# Editing a minibinder against an HTH hxlR-type domain-containing protein

The target was an HTH hxlR-type domain-containing protein from Pseudomonadota.

Target sequence: MEPLLKFLAQEWMSHIIWALGQNNALRFAEIRRALPGSISARVLSARLKSLEGKGFVIRCDLSENVRHVEYSLTAEGQALDAELRRSEAFSHARYGQVLARSAGE

Starting binder sequence: SLKKKIKKKAIKKLKKKLKKMIKEIKEVSGGKISKLELLIIFNFLLRSGEFDYFIKRGVTHSEIHRVIVKAIEKV

Backbone model:
């Protein structure tokens, strides 16, 4: 649990997993637009390499005459996304009154 | 400048909001709440636009994330 906490505490990590879990595959620029806020290309590239190295993301280079690279979740990445979404739903059900009260501030 | 003052006040308000939310969540959970669960909750709220109040006042995503992580570390 502590390693997963440290991993997901890195800025953007959970949001990237979420964005790729909502879509079959996304190009680099599409991921940037799906994230909450502004992420630099350098940071996004580093985060994607980390996710690829940990087996959560697949980078598919489909380039021919024009550069075309897509990113998608592996089966392990999809399992992680599902676990995060389940945890979100559980927390919303259990703490919903606290979350709703704070939403307007 | 005025923008700097507004941003500083918003960051202070964000810190206070997170401390209050963590306290209330702890009360509902009977004093047991994991740092991972809090991180998941706050990241969800950020994606849902619930911190837009602070973004509109010049607080960056990186600053919000940093405040979230620091608030969770104290748990």
């Amino acid at each position: 649990m502590e390693p997963l906490l440290k991993f997901l505490a890195q800025e953007w990590m959970s949001h990237i997993i979420w964005a790729l879990g909502q879509n079959n595959a996304l190009r680099f620029a599409e991921i940037r637009r799906a994230l909450p806020g502004s992420i630099s290309a350098r940071v996004l590239s580093a985060r994607l390499k980390s996710l690829e190295g940990k087996g959560f993301v697949i980078r598919c280079d489909l380039s021919e005459n024009v550069r075309h690279v897509e990113y998608s979740l592996t089966a392990e990445g999809q399992a992680l996304d599902a676990e995060l979404r389940r945890s979100e739903a559980f927390s919303h059900a259990r703490y919903g009154q606290v979350l709703a009260r704070s939403a307007g501030e | 400048s005025l923008k700097k003052k507004i941003k500083k006040k918003a960051i202070k308000k964000l810190k206070k909001k997170l401390k209050k939310m963590i306290k209330e969540i702890k009360e509902v959970s009977g004093g047991k709440i994991s740092k991972l669960e809090l991180l998941i909750i706050f990241n969800f709220l950020l994606r849902s636009g619930e911190f837009d109040y602070f973004i509109k006042r010049g607080v960056t995503h990186s600053e919000i994330h940093r405040v979230i992580v620091k608030a969770i570390e104290k748990v």

All structures here were modelled, and every binding outcome is a prediction drawn from them rather than a measurement.

## N43H

With N43H, the binder was predicted to hold the target far less avidly. N43, in binder helix 2, had hydrogen-bonded to target S14 and rested against H15. The variant could not be placed reliably, so I can only infer that a ring fitted poorly where the small amide had sat. The starting design remained the current lead.

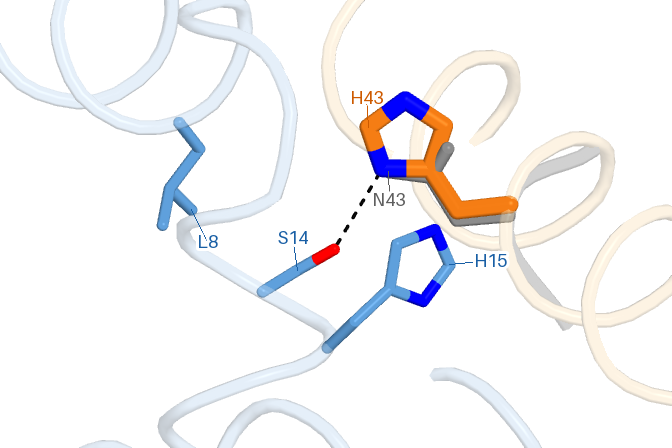
N43H near target L8, S14 and H15, with the old side chain gray, the new one orange and target residues blue. Here and below, any dashes link polar atoms that lie close in one sampled model; the description keeps to bonds found in a majority of the models.

## I25M

I25M was thought to leave the binder much better able to bind. In binder helix 1, isoleucine had touched only target Y95, whereas methionine also reached V98. The longer, flexible chain probably covered this hydrophobic patch more fully. This variant became the current lead.

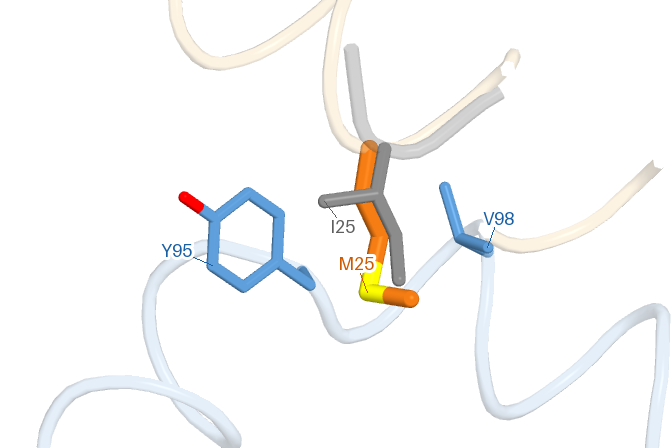
I25M beside target Y95 and V98.

## I33Y

The interface with I33Y was predicted to be far poorer than the current lead's. Isoleucine in this binder loop had leaned on target Y95, which tyrosine only grazed, and binder L46 lost target P36. The bulky ring may have shifted how the binder sat.

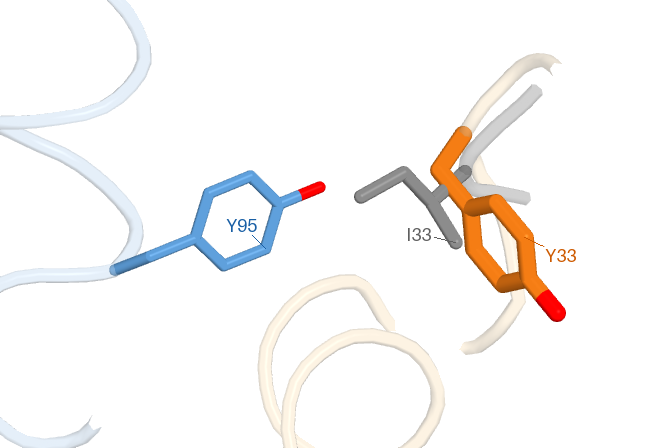
I33Y beside target Y95.

## L39W

The L39W complex was modelled as much looser. L39, in binder helix 2, had nestled against target L5, L8 and A9. Tryptophan lost L5, as did binder K35, and the hydrogen bond to target H15 passed from binder R47 to N43. The indole was probably too large for this spot.

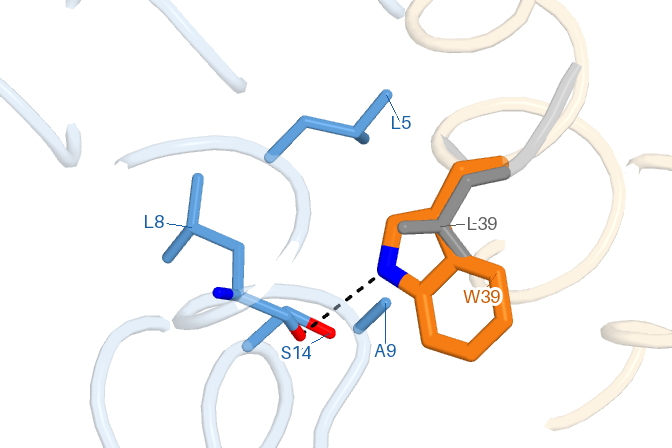
L39W among target L5, L8, A9 and S14.

## M25P

Swapping in M25P was expected to give a far weaker binder. Proline kept target Y95 and V98 and added L99, but binder I41 lost Y95 and L45 lost L99. Binder E24 traded its salt bridge with target R101 for a hydrogen bond to S102. Proline lacks a backbone NH and likely distorted helix 1.

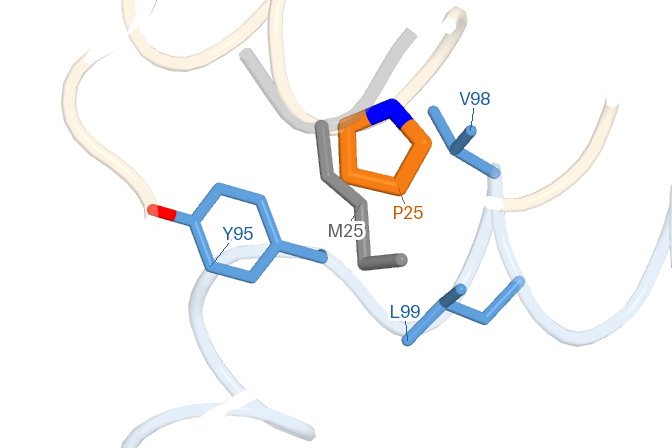
M25P beside target Y95, V98 and L99.

## L39Y

With L39Y, predicted binding fell sharply. Tyrosine retained target L5 and A9 but lost L8, and a new salt bridge between binder K17 and target E105 did not compensate. Like tryptophan, this flat ring seemed unable to follow the surface that leucine fitted.

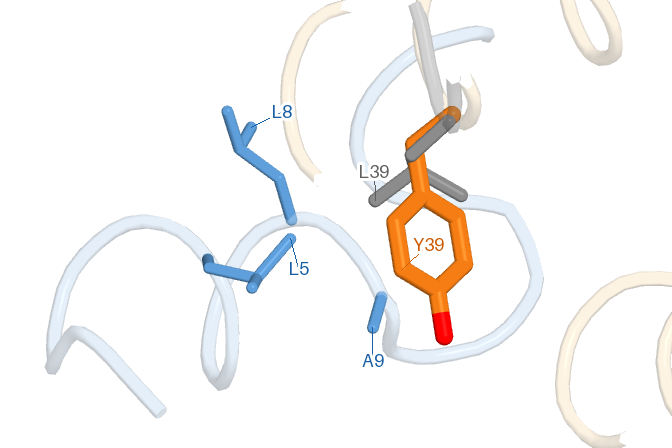
L39Y among target L5, L8 and A9.

## K17Y

K17Y was thought to leave the binder less able to bind. The lysine, in binder helix 1, had donated a hydrogen bond to the backbone of target S102, whereas tyrosine merely lay against that residue. Packing apparently could not replace the charged donor.

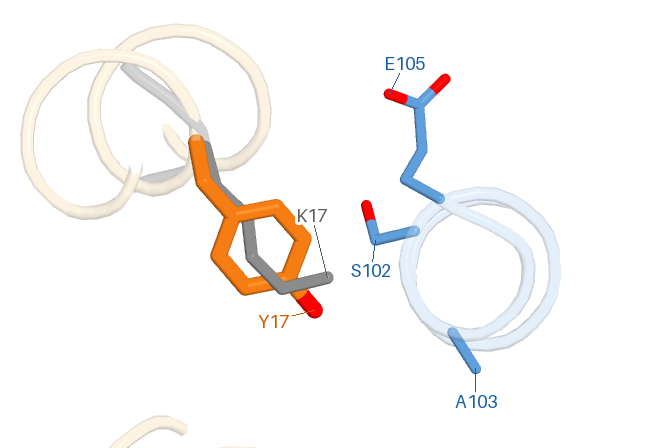
K17Y near target S102, A103 and E105.

## K17E

The predicted interface with K17E was far worse than the current lead's. Glutamate lost the bond to the target's S102 backbone and found no lasting partner. A carboxylate cannot donate to a carbonyl, and repulsion from target E105 may explain why it fared worse than tyrosine.

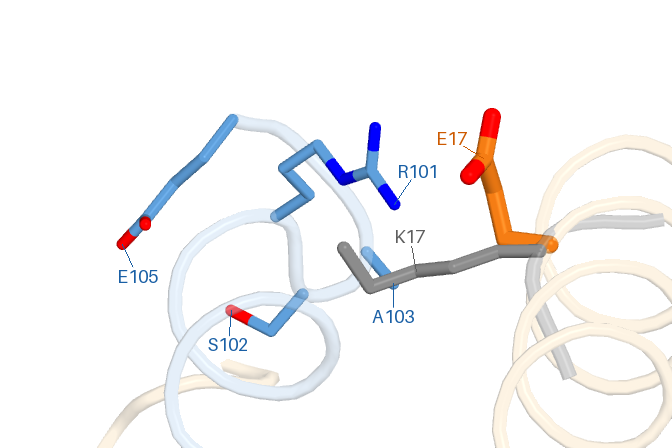
K17E near target R101, S102, A103 and E105.

## E37T

The E37T complex was computed to be much less tight. In the current lead, this helix 2 glutamate only brushed target F90, and threonine only brushed S91 and Y95. Elsewhere, binder R47 lost target H15 and binder L46 lost P36. The direct contacts explain little, though β-branched threonine may have unsettled the helix.

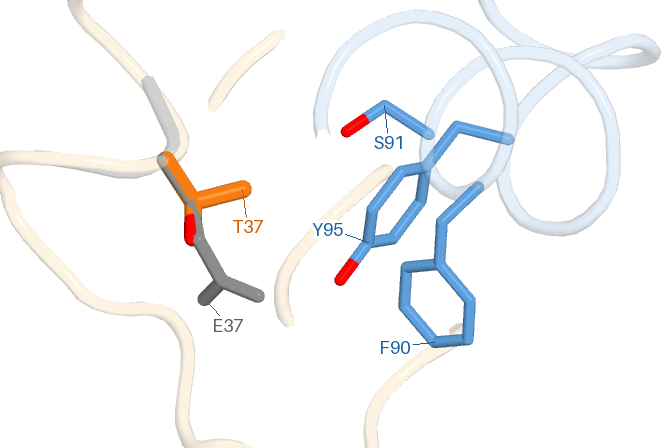
E37T near target F90, S91 and Y95.

## S48K

Swapping in S48K was predicted to make a stronger binder. Neither serine nor lysine at this helix 2 position made a persistent contact with the target, so the contacts do not explain the gain. Lysine's greater helix propensity or its charge may have helped. This variant became the current lead.

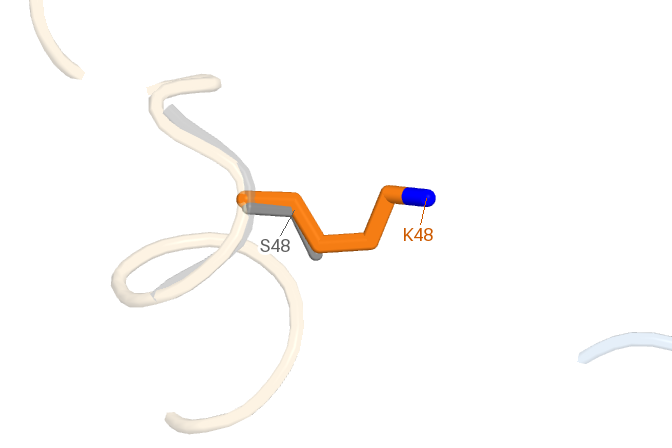
S48K, with no target residue close enough to be drawn.

## H61R

With H61R, the binder was expected to bind far less avidly. H61, in binder helix 4, had hydrogen-bonded to target E11 and packed against E11 and W12. Arginine might seem a natural partner for glutamate, but the variant had no dependable binding mode. The compact ring probably mattered more than added charge.

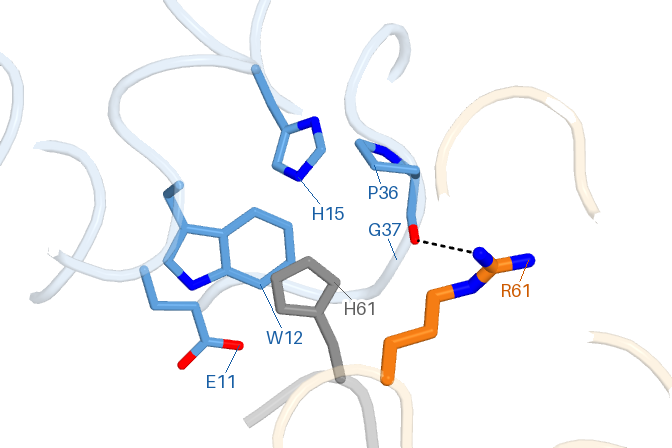
H61R near target E11, W12, H15 and P36.

## L39A

L39A was thought to leave the binder much less able to bind. Alanine kept only target L8, giving up L5 and A9. Binder V69 picked up A9, but binder I40 lost target L84, among other losses. With both smaller and larger replacements faring badly, the site seemed to need leucine's size and shape.

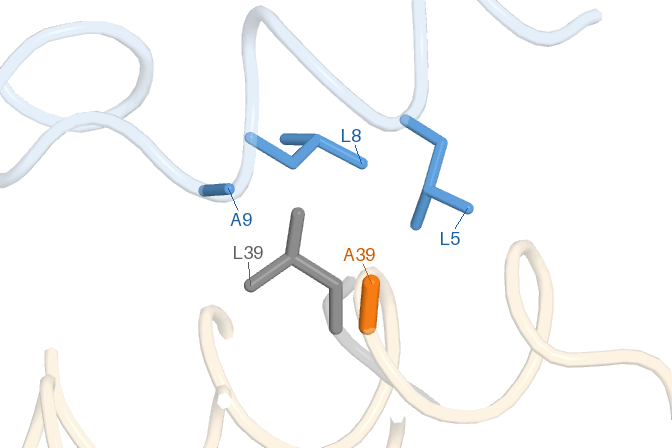
L39A among target L5, L8 and A9.

## L46R

The interface with L46R was predicted to be far poorer. Leucine, in binder helix 2, had rested on target P36, while arginine only skimmed W12, H15 and P36. Neighbouring binder R47 lost P36 and its hydrogen bond to H15. A long, charged chain probably suited this uncharged patch poorly.

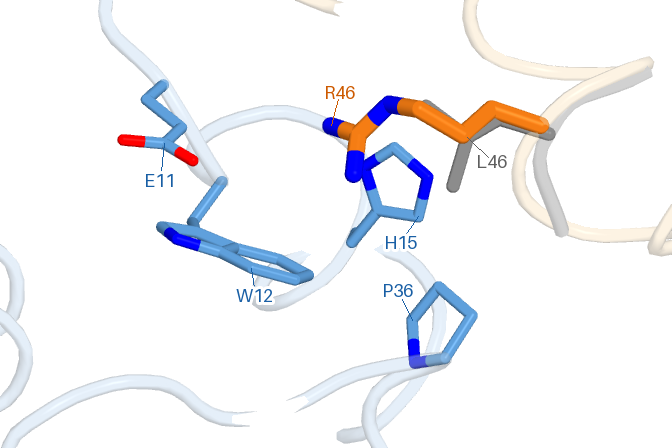
L46R near target E11, W12, H15 and P36.

## S62D

The S62D complex was predicted to be much weaker. S62, in binder helix 4, had hydrogen-bonded to target E11 through both backbone and side chain. With aspartate, no trustworthy arrangement emerged. Replacing a hydroxyl donor with a negative charge beside glutamate most likely turned attraction into repulsion.

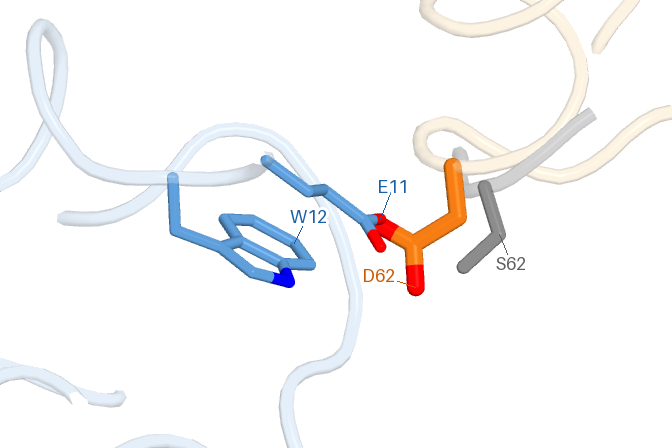
S62D near target E11 and W12, with the variant laid onto the earlier design's pose.

## E24D

Swapping in E24D was expected to leave a roughly equal binder. In binder helix 1, the shorter acid kept target V98 but exchanged the salt bridge with R101 for a hydrogen bond to S102, while binder L45 lost target L99. These changes may have offset one another, and the current lead stayed.

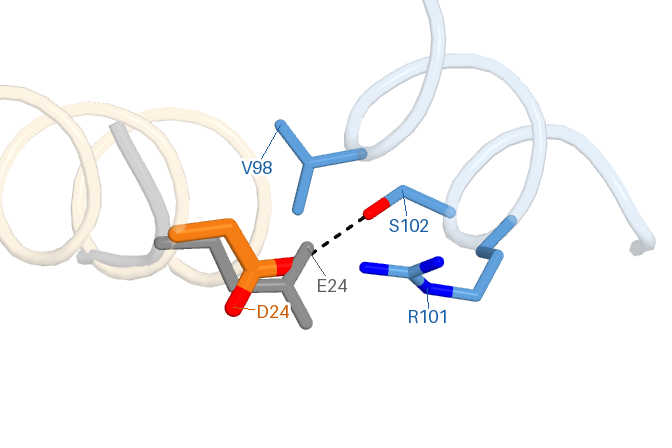
E24D near target V98, R101 and S102.

## F44N

With F44N, the binder was predicted to bind less avidly. Phenylalanine, in binder helix 2, had lain against target E88. Asparagine kept that contact and added a hydrogen bond, and binder K48 formed a salt bridge to E88. However, binder I40 lost E88, L46 lost target P36, and R47 lost its bond to target H15. The polar gains apparently fell short of the cost.

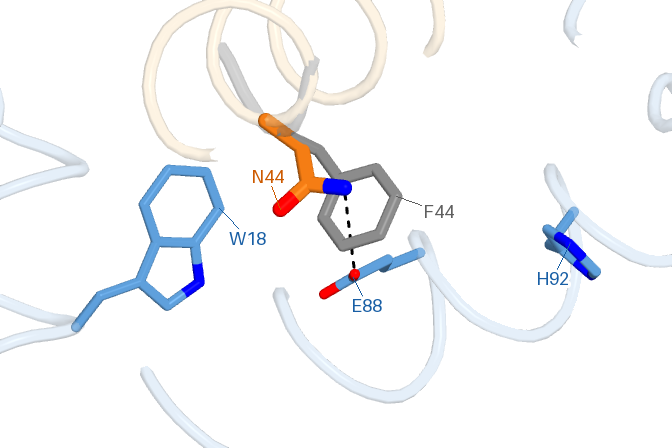
F44N near target W18, E88 and H92.

## F44S

F44S was thought to leave the binder better able to bind. Serine stayed against target E88 and hydrogen-bonded to both E88 and H92. As with asparagine, binder N43 gained target W18, while binder L46 lost P36 and R47 lost its bond to H15. Serine, however, reached H92 without costing binder I40 its contact with E88, which may explain the difference. This variant became the current lead.

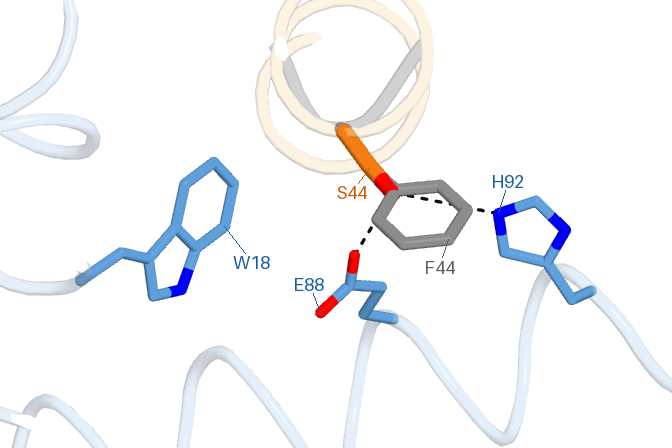
F44S near target W18, E88 and H92.

## I33Q

The predicted interface with I33Q was about level with that of the current lead, which was retained. Glutamine in the binder loop only grazed target Y95, and binder I41 moved from Y95 to H92 and L99. Tyrosine had also grazed Y95, so its penalty probably came from its rigid bulk more than from that weakened contact.

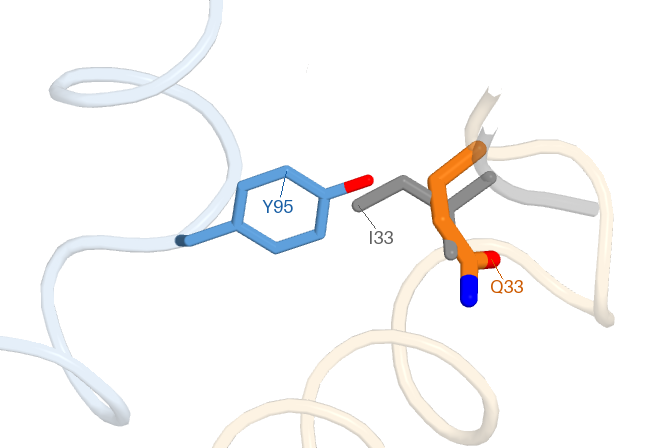
I33Q beside target Y95.

## E24D on the F44S background

The E24D complex, now including F44S, was modelled as about as tight as the current lead. This time aspartate preserved both the packing against target V98 and the salt bridge to R101. Either acid seemed adequate, and the edit was not carried forward.

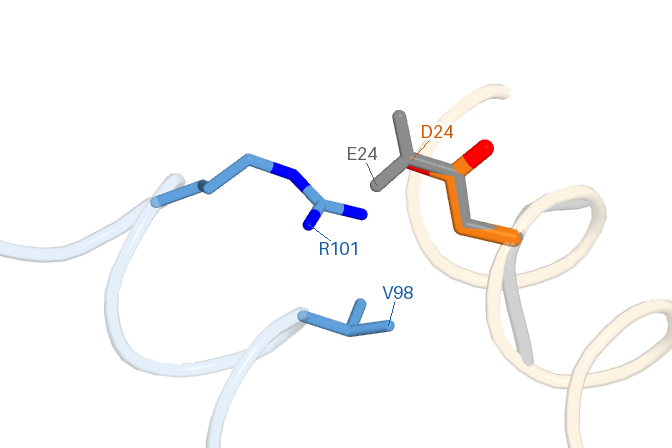
E24D near target V98 and R101.

## The final design and what the target wants

The best design combined I25M, S48K and F44S and was predicted to bind far better than the start, with a confidently modelled interface. In this complex, binder K48 formed a salt bridge with target E88.

Final binder sequence: SLKKKIKKKAIKKLKKKLKKMIKEMKEVSGGKISKLELLIIFNSLLRKGEFDYFIKRGVTHSEIHRVIVKAIEKV

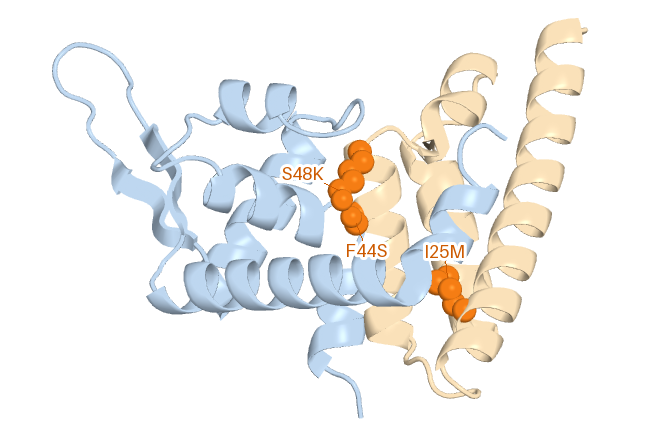
The final complex, with the target pale blue, the binder pale orange and side chains that differ from the start as orange spheres.

The predictions favor well-fitted hydrophobic side chains on the target's nonpolar patches: methionine at binder position 25 against target Y95 and V98, leucine at 39 against L5, L8 and A9, and leucine at 46 near H15 and P36. Binder I40 and I41 also packed against the target, though neither was varied.

Among polar binder positions, the models favor asparagine at 43 for target S14, histidine at 61 and serine at 62 for E11, and serine at 44 for E88 and H92. They prefer lysine at 17, by target S102 and E105, and at 48, by E88. Position 24 accepted either acid, and 33 accepted glutamine.

The predictions argue against proline at binder position 25, aromatic rings at 17, 33, 39 or 43, alanine at 39, threonine at 37, asparagine at 44, and arginine at 46 or 61. Acids at 17 or 62, each close to a target glutamate, were also strongly disfavored.